Editing a nanobody against a SET domain-containing protein

The nanobody covered a mixed surface on its target, a SET domain-containing protein: a helical stretch rich in arginine and lysine, and neighbouring strands and loops bearing acidic, polar and hydrophobic side chains. At the start, CDR2 faced the helical stretch, CDR3 lay mainly against the strands, and CDR1 reached between the two regions. All structures and outcomes here were computed rather than measured, with each edit judged by how favorable its predicted interface looked.

Target sequence: MIEDIEVKDAKGKGKGVFAKRSFRKGEFIFRYKTGKVVTREGIRKLTKWESNHLDELDGDKFEVQPEPACFVNHSCDPNAIMKGRSYFSLKPVRKGEEITVDYRSKGILKNRWECRCGSKNCKGYVISDFFSLPEKTQKLYLPYTLKVIKREYKRRHAGN

Starting nanobody: QVQLVESGGGLVQAGGSLRLSCAASGSLSPVYTMGWYRQAPGKQRELVATIDFQDDTKYADSVKGRFTISRDNAKNTVYLQMNSLKPEDTAVYYCRHTEYYKKLRASYWGQGTQVTVSS

Numbering runs sequentially along each chain and follows no antibody scheme. Target residues are marked as such, and all others belong to the nanobody. Each trial was made on the baseline, meaning the best design up to that point.

1. Glutamate 99 to leucine replaced a CDR3 residue that hydrogen-bonded to target Asn111. The modelled interaction got stronger, and this design became the baseline. Leu99 rested against target Trp113, while Lys102 lost its hydrogen bond to target Gln65. Covering part of a large hydrophobic ring was probably worth more than these polar contacts, which water can also satisfy.

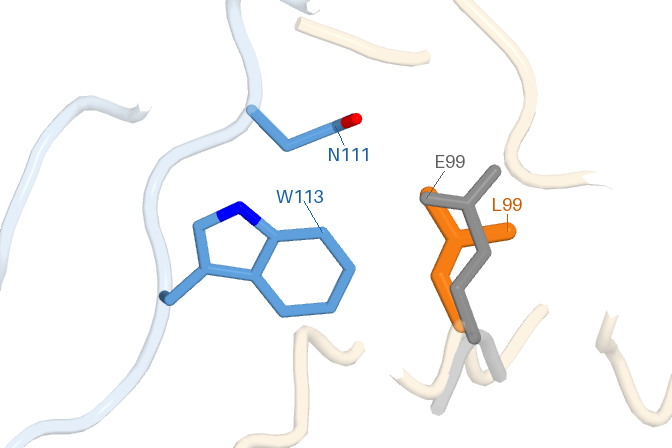
Glutamate 99 to leucine, with the old side chain in gray, the new one in orange, and target Asn111 and Trp113 in blue. Throughout, dashed lines are the polar contacts of just the one model drawn; the text goes by what most predictions agree on, which may be fewer bonds.

2. Aspartate 52 to lysine was paired with leucine 104 to phenylalanine. Asp52 in CDR2 had formed a salt bridge with target Lys48, and Leu104 in CDR3 had lain against target Tyr103 and Trp113. The pair scored below the baseline. Phe104 additionally reached target His74 and Val126, but Lys52 put a positive charge beside target Lys48, which lost its bonds to Gln54 and Asp56. The backbone hydrogen bond between Arg105 and target Glu114 also disappeared. Charge repulsion was a plausible cause, though neither edit was isolated.

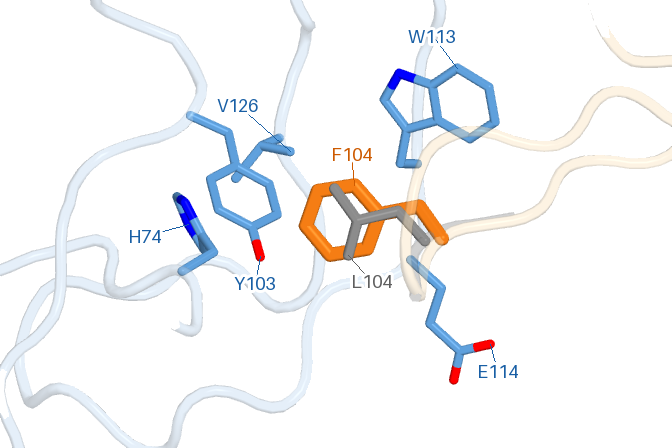
Leucine 104 to phenylalanine, with target His74, Tyr103, Trp113 and Val126.

3. Aspartate 56 to tyrosine came with leucine 104 to phenylalanine. Asp56 had also paired with target Lys48, while Leu104 touched target Tyr103 and Trp113. This design came out behind in the prediction. Tyr56 found no stable partner, and Phe104 again added target His74 and Val126. The broader packing apparently could not repay a lost salt bridge, although phenylalanine may itself have been a burden.

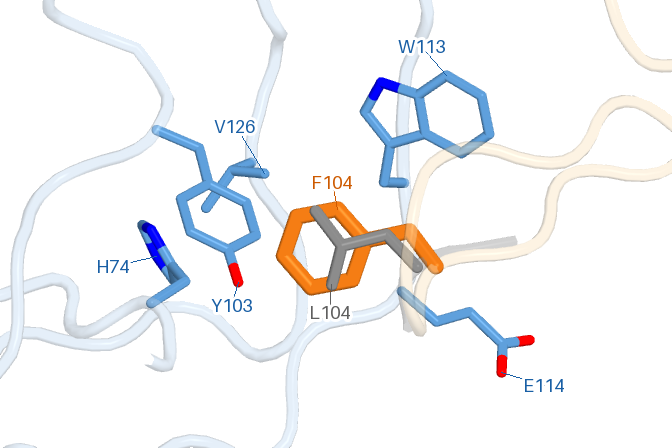
Leucine 104 to phenylalanine among target His74, Tyr103, Trp113, Glu114 and Val126.

4. Tyrosine 101 to phenylalanine removed the hydroxyl from a CDR3 residue that hydrogen-bonded to target Glu56 and lay against target Glu56, Tyr103 and Trp113. The edit was predicted to be harmless but was not kept. Phe101 retained the packing and also touched target Leu109, suggesting that the ring mattered more than the hydrogen bond.

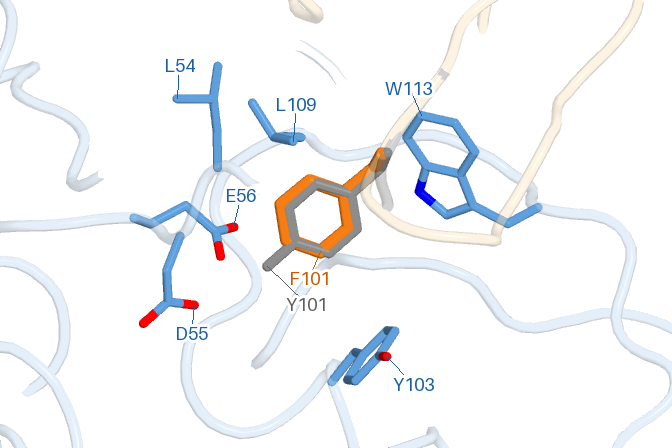
Tyrosine 101 to phenylalanine, with target Glu56, Tyr103, Leu109 and Trp113.

5. Tyrosine 108 to glycine removed a CDR3 side chain that only grazed target Asn111 and Arg112. The design scored about level with the baseline, which stayed unchanged. Gly108 made no lasting contact, and there had probably been little to lose.

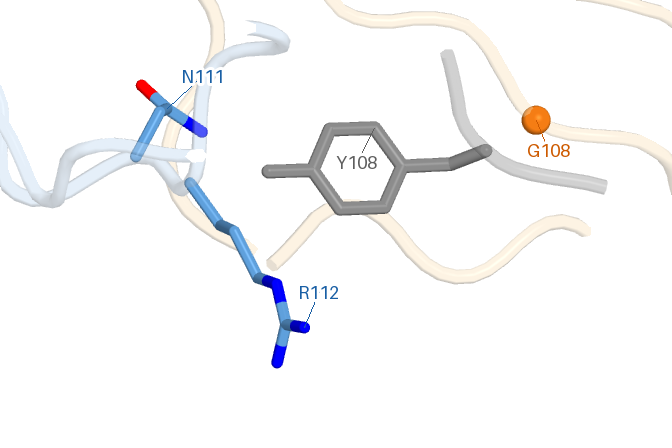
Tyrosine 108 to glycine near target Asn111 and Arg112.

6. Glutamine 54 to methionine changed a CDR2 residue that hydrogen-bonded to target Lys48 and to the backbone of target Arg44 and Leu46. The modelled interaction got much weaker. Met54 merely leaned on target Thr47 and Lys48, and Lys103 lost its bond to the backbone of target Lys13. Methionine is similar in length but lacks the amide that donates and accepts hydrogen bonds, so that group probably anchored the loop.

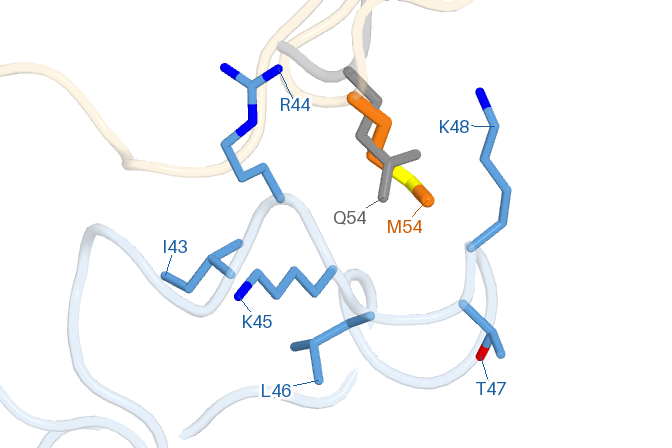
Glutamine 54 to methionine, with target Arg44, Leu46, Thr47 and Lys48.

7. Aspartate 52 to tryptophan put a large aromatic group in place of a salt-bridge partner of target Lys48. It scored below the baseline. Trp52 lay against that lysine, but Gln54 and Asp56 no longer bonded to it. Packing seemed a poor substitute for the polar network around this charge.

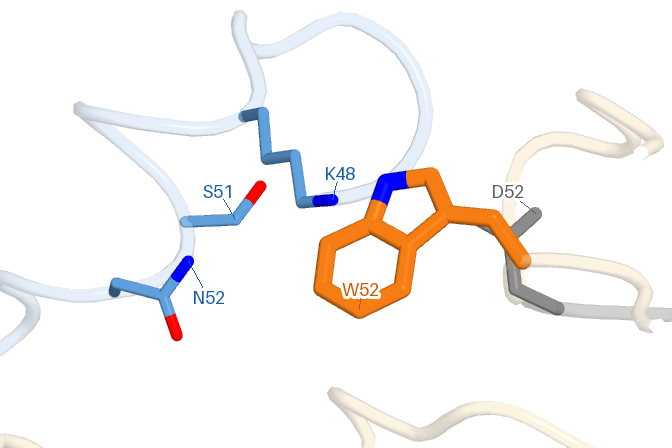
Aspartate 52 to tryptophan beside target Lys48, Ser51 and Asn52.

8. Tyrosine 101 to asparagine placed a small polar residue where the ring had met target Glu56, Tyr103 and Trp113. The design came out behind in the prediction. Asn101 kept only the contact with target Trp113. Since phenylalanine had been tolerated, the loss of ring packing was a likelier explanation than the missing hydrogen bond.

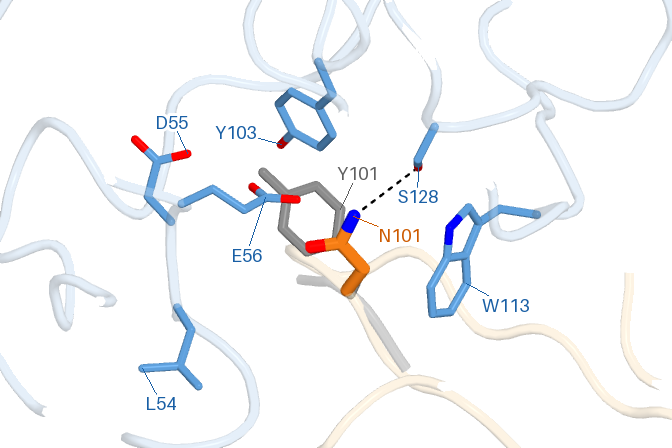
Tyrosine 101 to asparagine, with target Glu56, Tyr103 and Trp113.

9. Serine 29 to tyrosine enlarged a CDR1 residue that had only brushed target Leu109 and Trp113. The edit was predicted to be helpful and joined Leu99 in the baseline. Tyr29 settled against target Leu109, probably covering hydrophobic surface that serine was too small to reach properly.

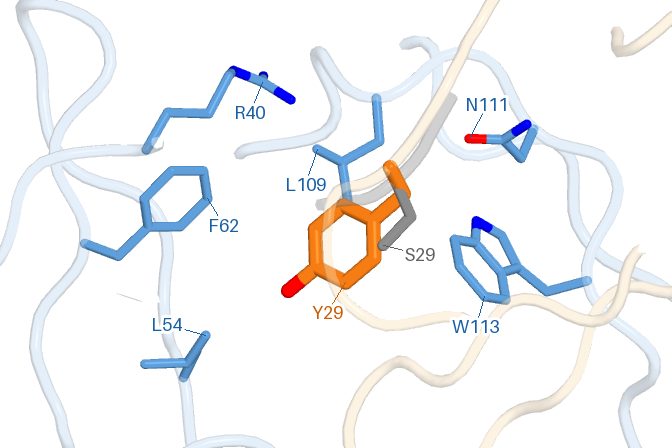
Serine 29 to tyrosine, with target Phe62, Leu109 and Trp113.

10. Tyrosine 29 to leucine was combined with tyrosine 101 to methionine. Both rings had touched target Leu109, and Tyr101 also met target Glu56, Tyr103 and Trp113. The pair scored far below the baseline. Leu29 added target Phe62, and Met101 spread onto target Leu54, Asp55 and Phe62 but lost target Tyr103 and the hydrogen bond to target Glu56. Contacts shifted elsewhere too, with Gln54 losing its bond to the backbone of target Arg44. Rigid rings may have seated the loops better than aliphatic chains, though the share of each edit was unknown.

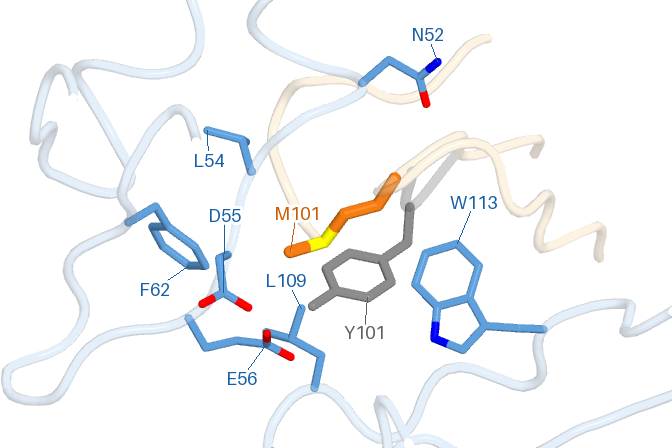
Tyrosine 101 to methionine, with target Leu54, Asp55, Glu56, Phe62, Leu109 and Trp113.

11. Leucine 99 to tyrosine accompanied tyrosine 108 to isoleucine. In this baseline, Leu99 touched target Asn111 and Trp113, and Tyr108 hydrogen-bonded to target Asn111 and the backbone of target Arg112. The modelled interaction got weaker. Tyr99 kept only target Trp113, Ile108 had no stable contact, and Ser27 lost its backbone hydrogen bond to target Asn111. A looser hold around that asparagine was a possible reason. Tyr108 had been dispensable in trial 5, but it was less engaged then, so either edit could have contributed.

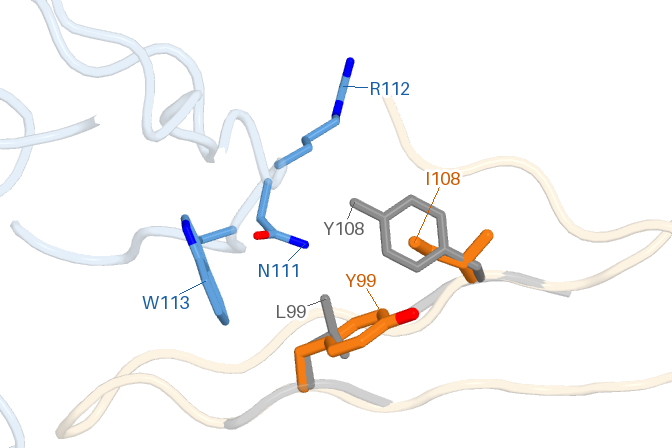
Leucine 99 to tyrosine and tyrosine 108 to isoleucine, with target Asn111, Arg112 and Trp113.

12. Leucine 104 to isoleucine reshaped the side chain lying against target Tyr103 and Trp113. The prediction was essentially unchanged, and the baseline kept leucine. Ile104 held the same partners. Nearby, Lys102 gained a hydrogen bond to the backbone of target Leu54, while other contacts dropped away, including that of Leu99 with target Trp113. An aliphatic side chain of this size apparently sufficed, however it branched.

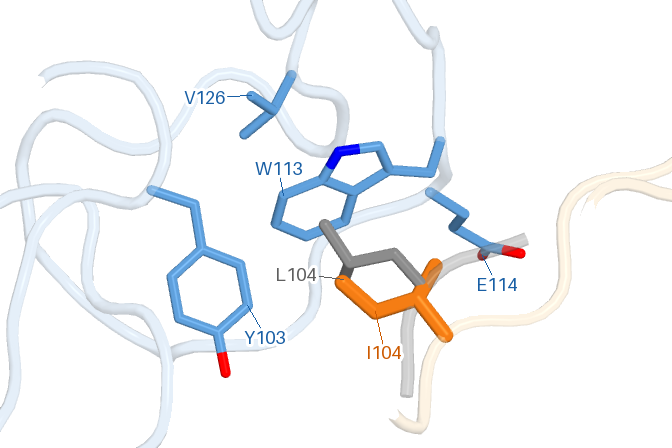
Leucine 104 to isoleucine, with target Tyr103, Trp113 and Val126.

13. Serine 27 to alanine was tried with tyrosine 101 to phenylalanine. Ser27 in CDR1 had bonded through its backbone to target Asn111, and Tyr101 had met target Glu56, Tyr103, Leu109 and Trp113. Together the edits were predicted to be harmless, and neither was carried forward. Ala27 kept the backbone bond and touched target Leu109, while Phe101 retained target Tyr103 and Trp113. Neither hydroxyl appeared essential.

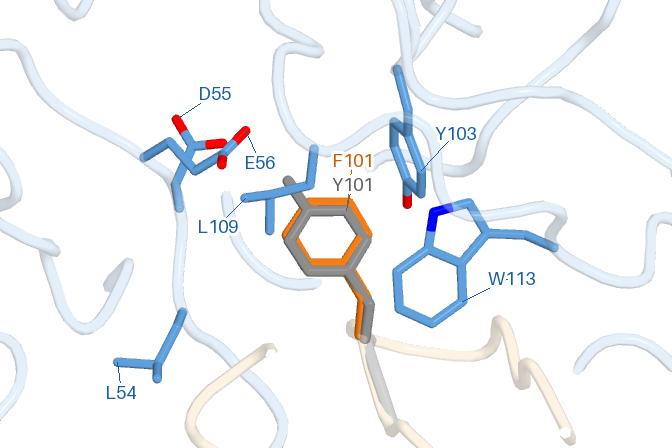
Tyrosine 101 to phenylalanine among target Glu56, Tyr103, Leu109 and Trp113.

14. Phenylalanine 53 to leucine altered a CDR2 residue that sat against target Ile43, Arg44 and Ser51, with a backbone hydrogen bond to that arginine. The design came out far behind in the prediction. Leu53 only skimmed target Leu46 and Ser51. Leu28 and Pro30 lost their contacts with target Arg40, and Gln1 its bond to target Lys110, although Arg105 gained a salt bridge with target Glu114. The broad ring probably braced both CDR2 and CDR1 against the helical stretch.

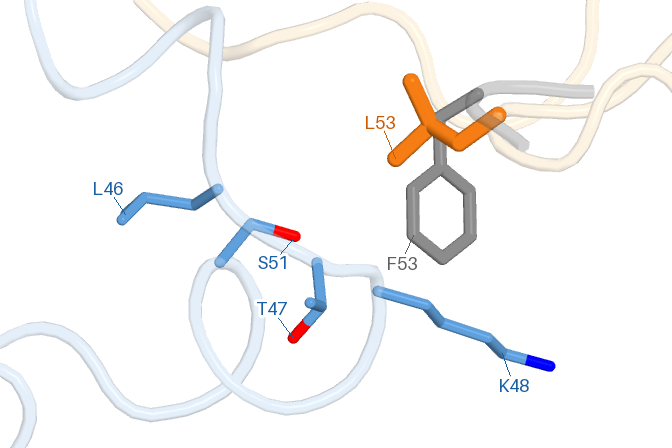
Phenylalanine 53 to leucine, with the old nanobody laid onto the new pose beside target Leu46, Thr47, Lys48 and Ser51.

15. Aspartate 52 to tryptophan was paired with lysine 102 to asparagine. The old residues had formed salt bridges with target Lys48 and target Asp55, respectively. The modelled interaction got much weaker. Trp52 lay against target Lys48, which lost its bond to Gln54. Asn102 still touched target Tyr103 and bonded to the backbone of target Leu54, while Gln1 and Leu28 lost backbone bonds. The drop exceeded that for Trp52 alone, suggesting that the charge of Lys102 mattered, although the baseline had changed since trial 7.

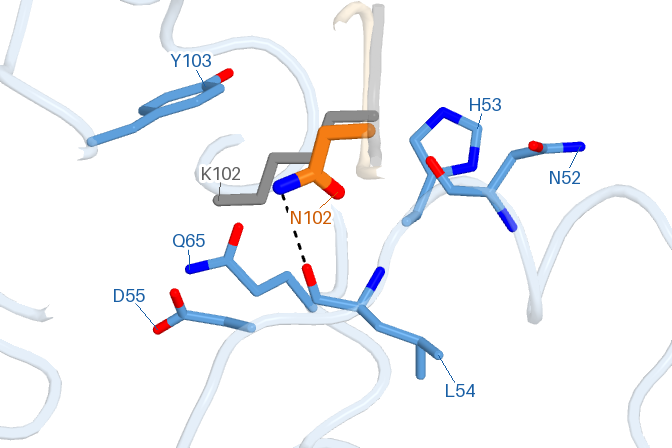
Lysine 102 to asparagine, with target Leu54, Asp55 and Tyr103.

16. Proline 30 to leucine changed a CDR1 residue resting on target Arg40 and Ile43. It scored below the baseline. Leu30 touched the same residues, but backbone hydrogen bonds from Leu28 to target Arg40 and from Gln1 to target Lys110 disappeared. Proline restricts the backbone, so it may have held the loop in a suitable shape.

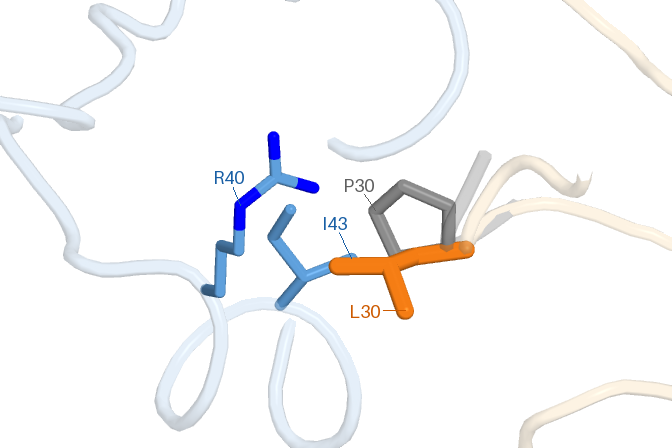
Proline 30 to leucine beside target Arg40 and Ile43.

17. Proline 30 to alanine came with leucine 104 to glycine. Pro30 had touched target Arg40 and Ile43, and Leu104 had touched target Tyr103 and Trp113. The pair came out far behind in the prediction. The nanobody could not be placed reliably, so there were no new contacts to explain the result. Reduced packing and greater flexibility in both loops were plausible causes.

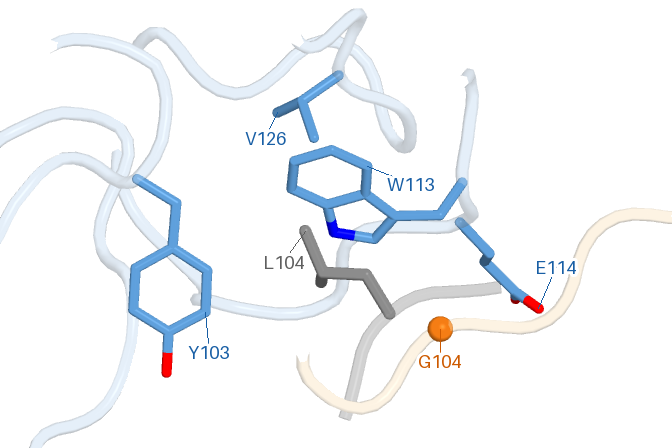
Leucine 104 to glycine, with target Tyr103, Trp113 and Val126.

18. Serine 27 to tyrosine was combined with arginine 105 to lysine. The old residues had hydrogen-bonded through their backbones to target Asn111 and target Glu114, respectively. The modelled interaction got stronger, and both edits entered the baseline. Those bonds persisted, and Tyr27 lay against target Lys110, which lost its backbone bond to Gln1. A ring against the lysine's hydrocarbon stem could explain the gain, but neither edit was tested alone.

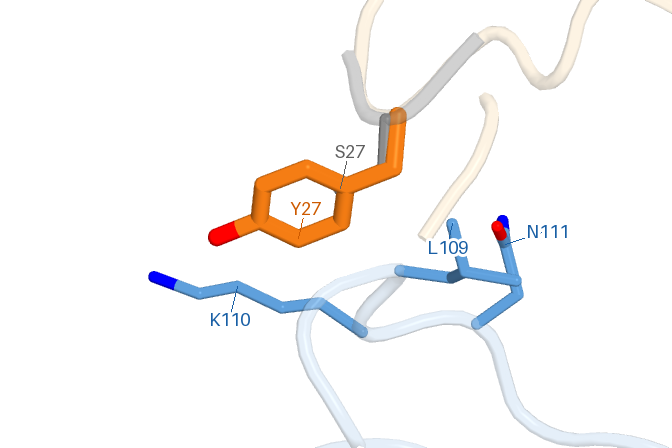
Serine 27 to tyrosine, with target Leu109, Lys110 and Asn111.

The best design overall came from trial 18 and carried serine 27 to tyrosine, serine 29 to tyrosine, glutamate 99 to leucine and arginine 105 to lysine. It scored far above the starting nanobody, and its interface was predicted with confidence.

Final nanobody: QVQLVESGGGLVQAGGSLRLSCAASGYLYPVYTMGWYRQAPGKQRELVATIDFQDDTKYADSVKGRFTISRDNAKNTVYLQMNSLKPEDTAVYYCRHTLYYKKLKASYWGQGTQVTVSS

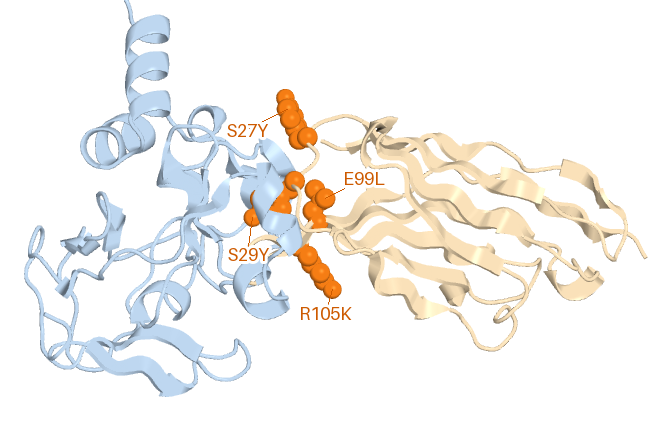
The whole final complex, with the target in pale blue, the nanobody in pale orange, and side chains that differ from the start as orange spheres.

Around target Tyr103, Leu109 and Trp113, the predictions favored hydrophobic cover: tyrosine at nanobody position 29, leucine at 99, tyrosine or phenylalanine at 101, and leucine or isoleucine at 104. They also appeared to favor Lys102 opposite target Asp55, and they favored Tyr27 and Lys105 as a pair. On the basic helical stretch, they favored keeping Asp52 and probably Asp56 beside target Lys48, the amide of Gln54 against the target backbone, and Phe53 and Pro30 against target Ile43.

By the same predictions, the things to avoid were positive or bulky residues at 52, a nonpolar replacement at 54, and loss of the proline at 30 or the aromatic rings at 53 and 101. Designs that touched more of the target still came out behind when they gave up these features.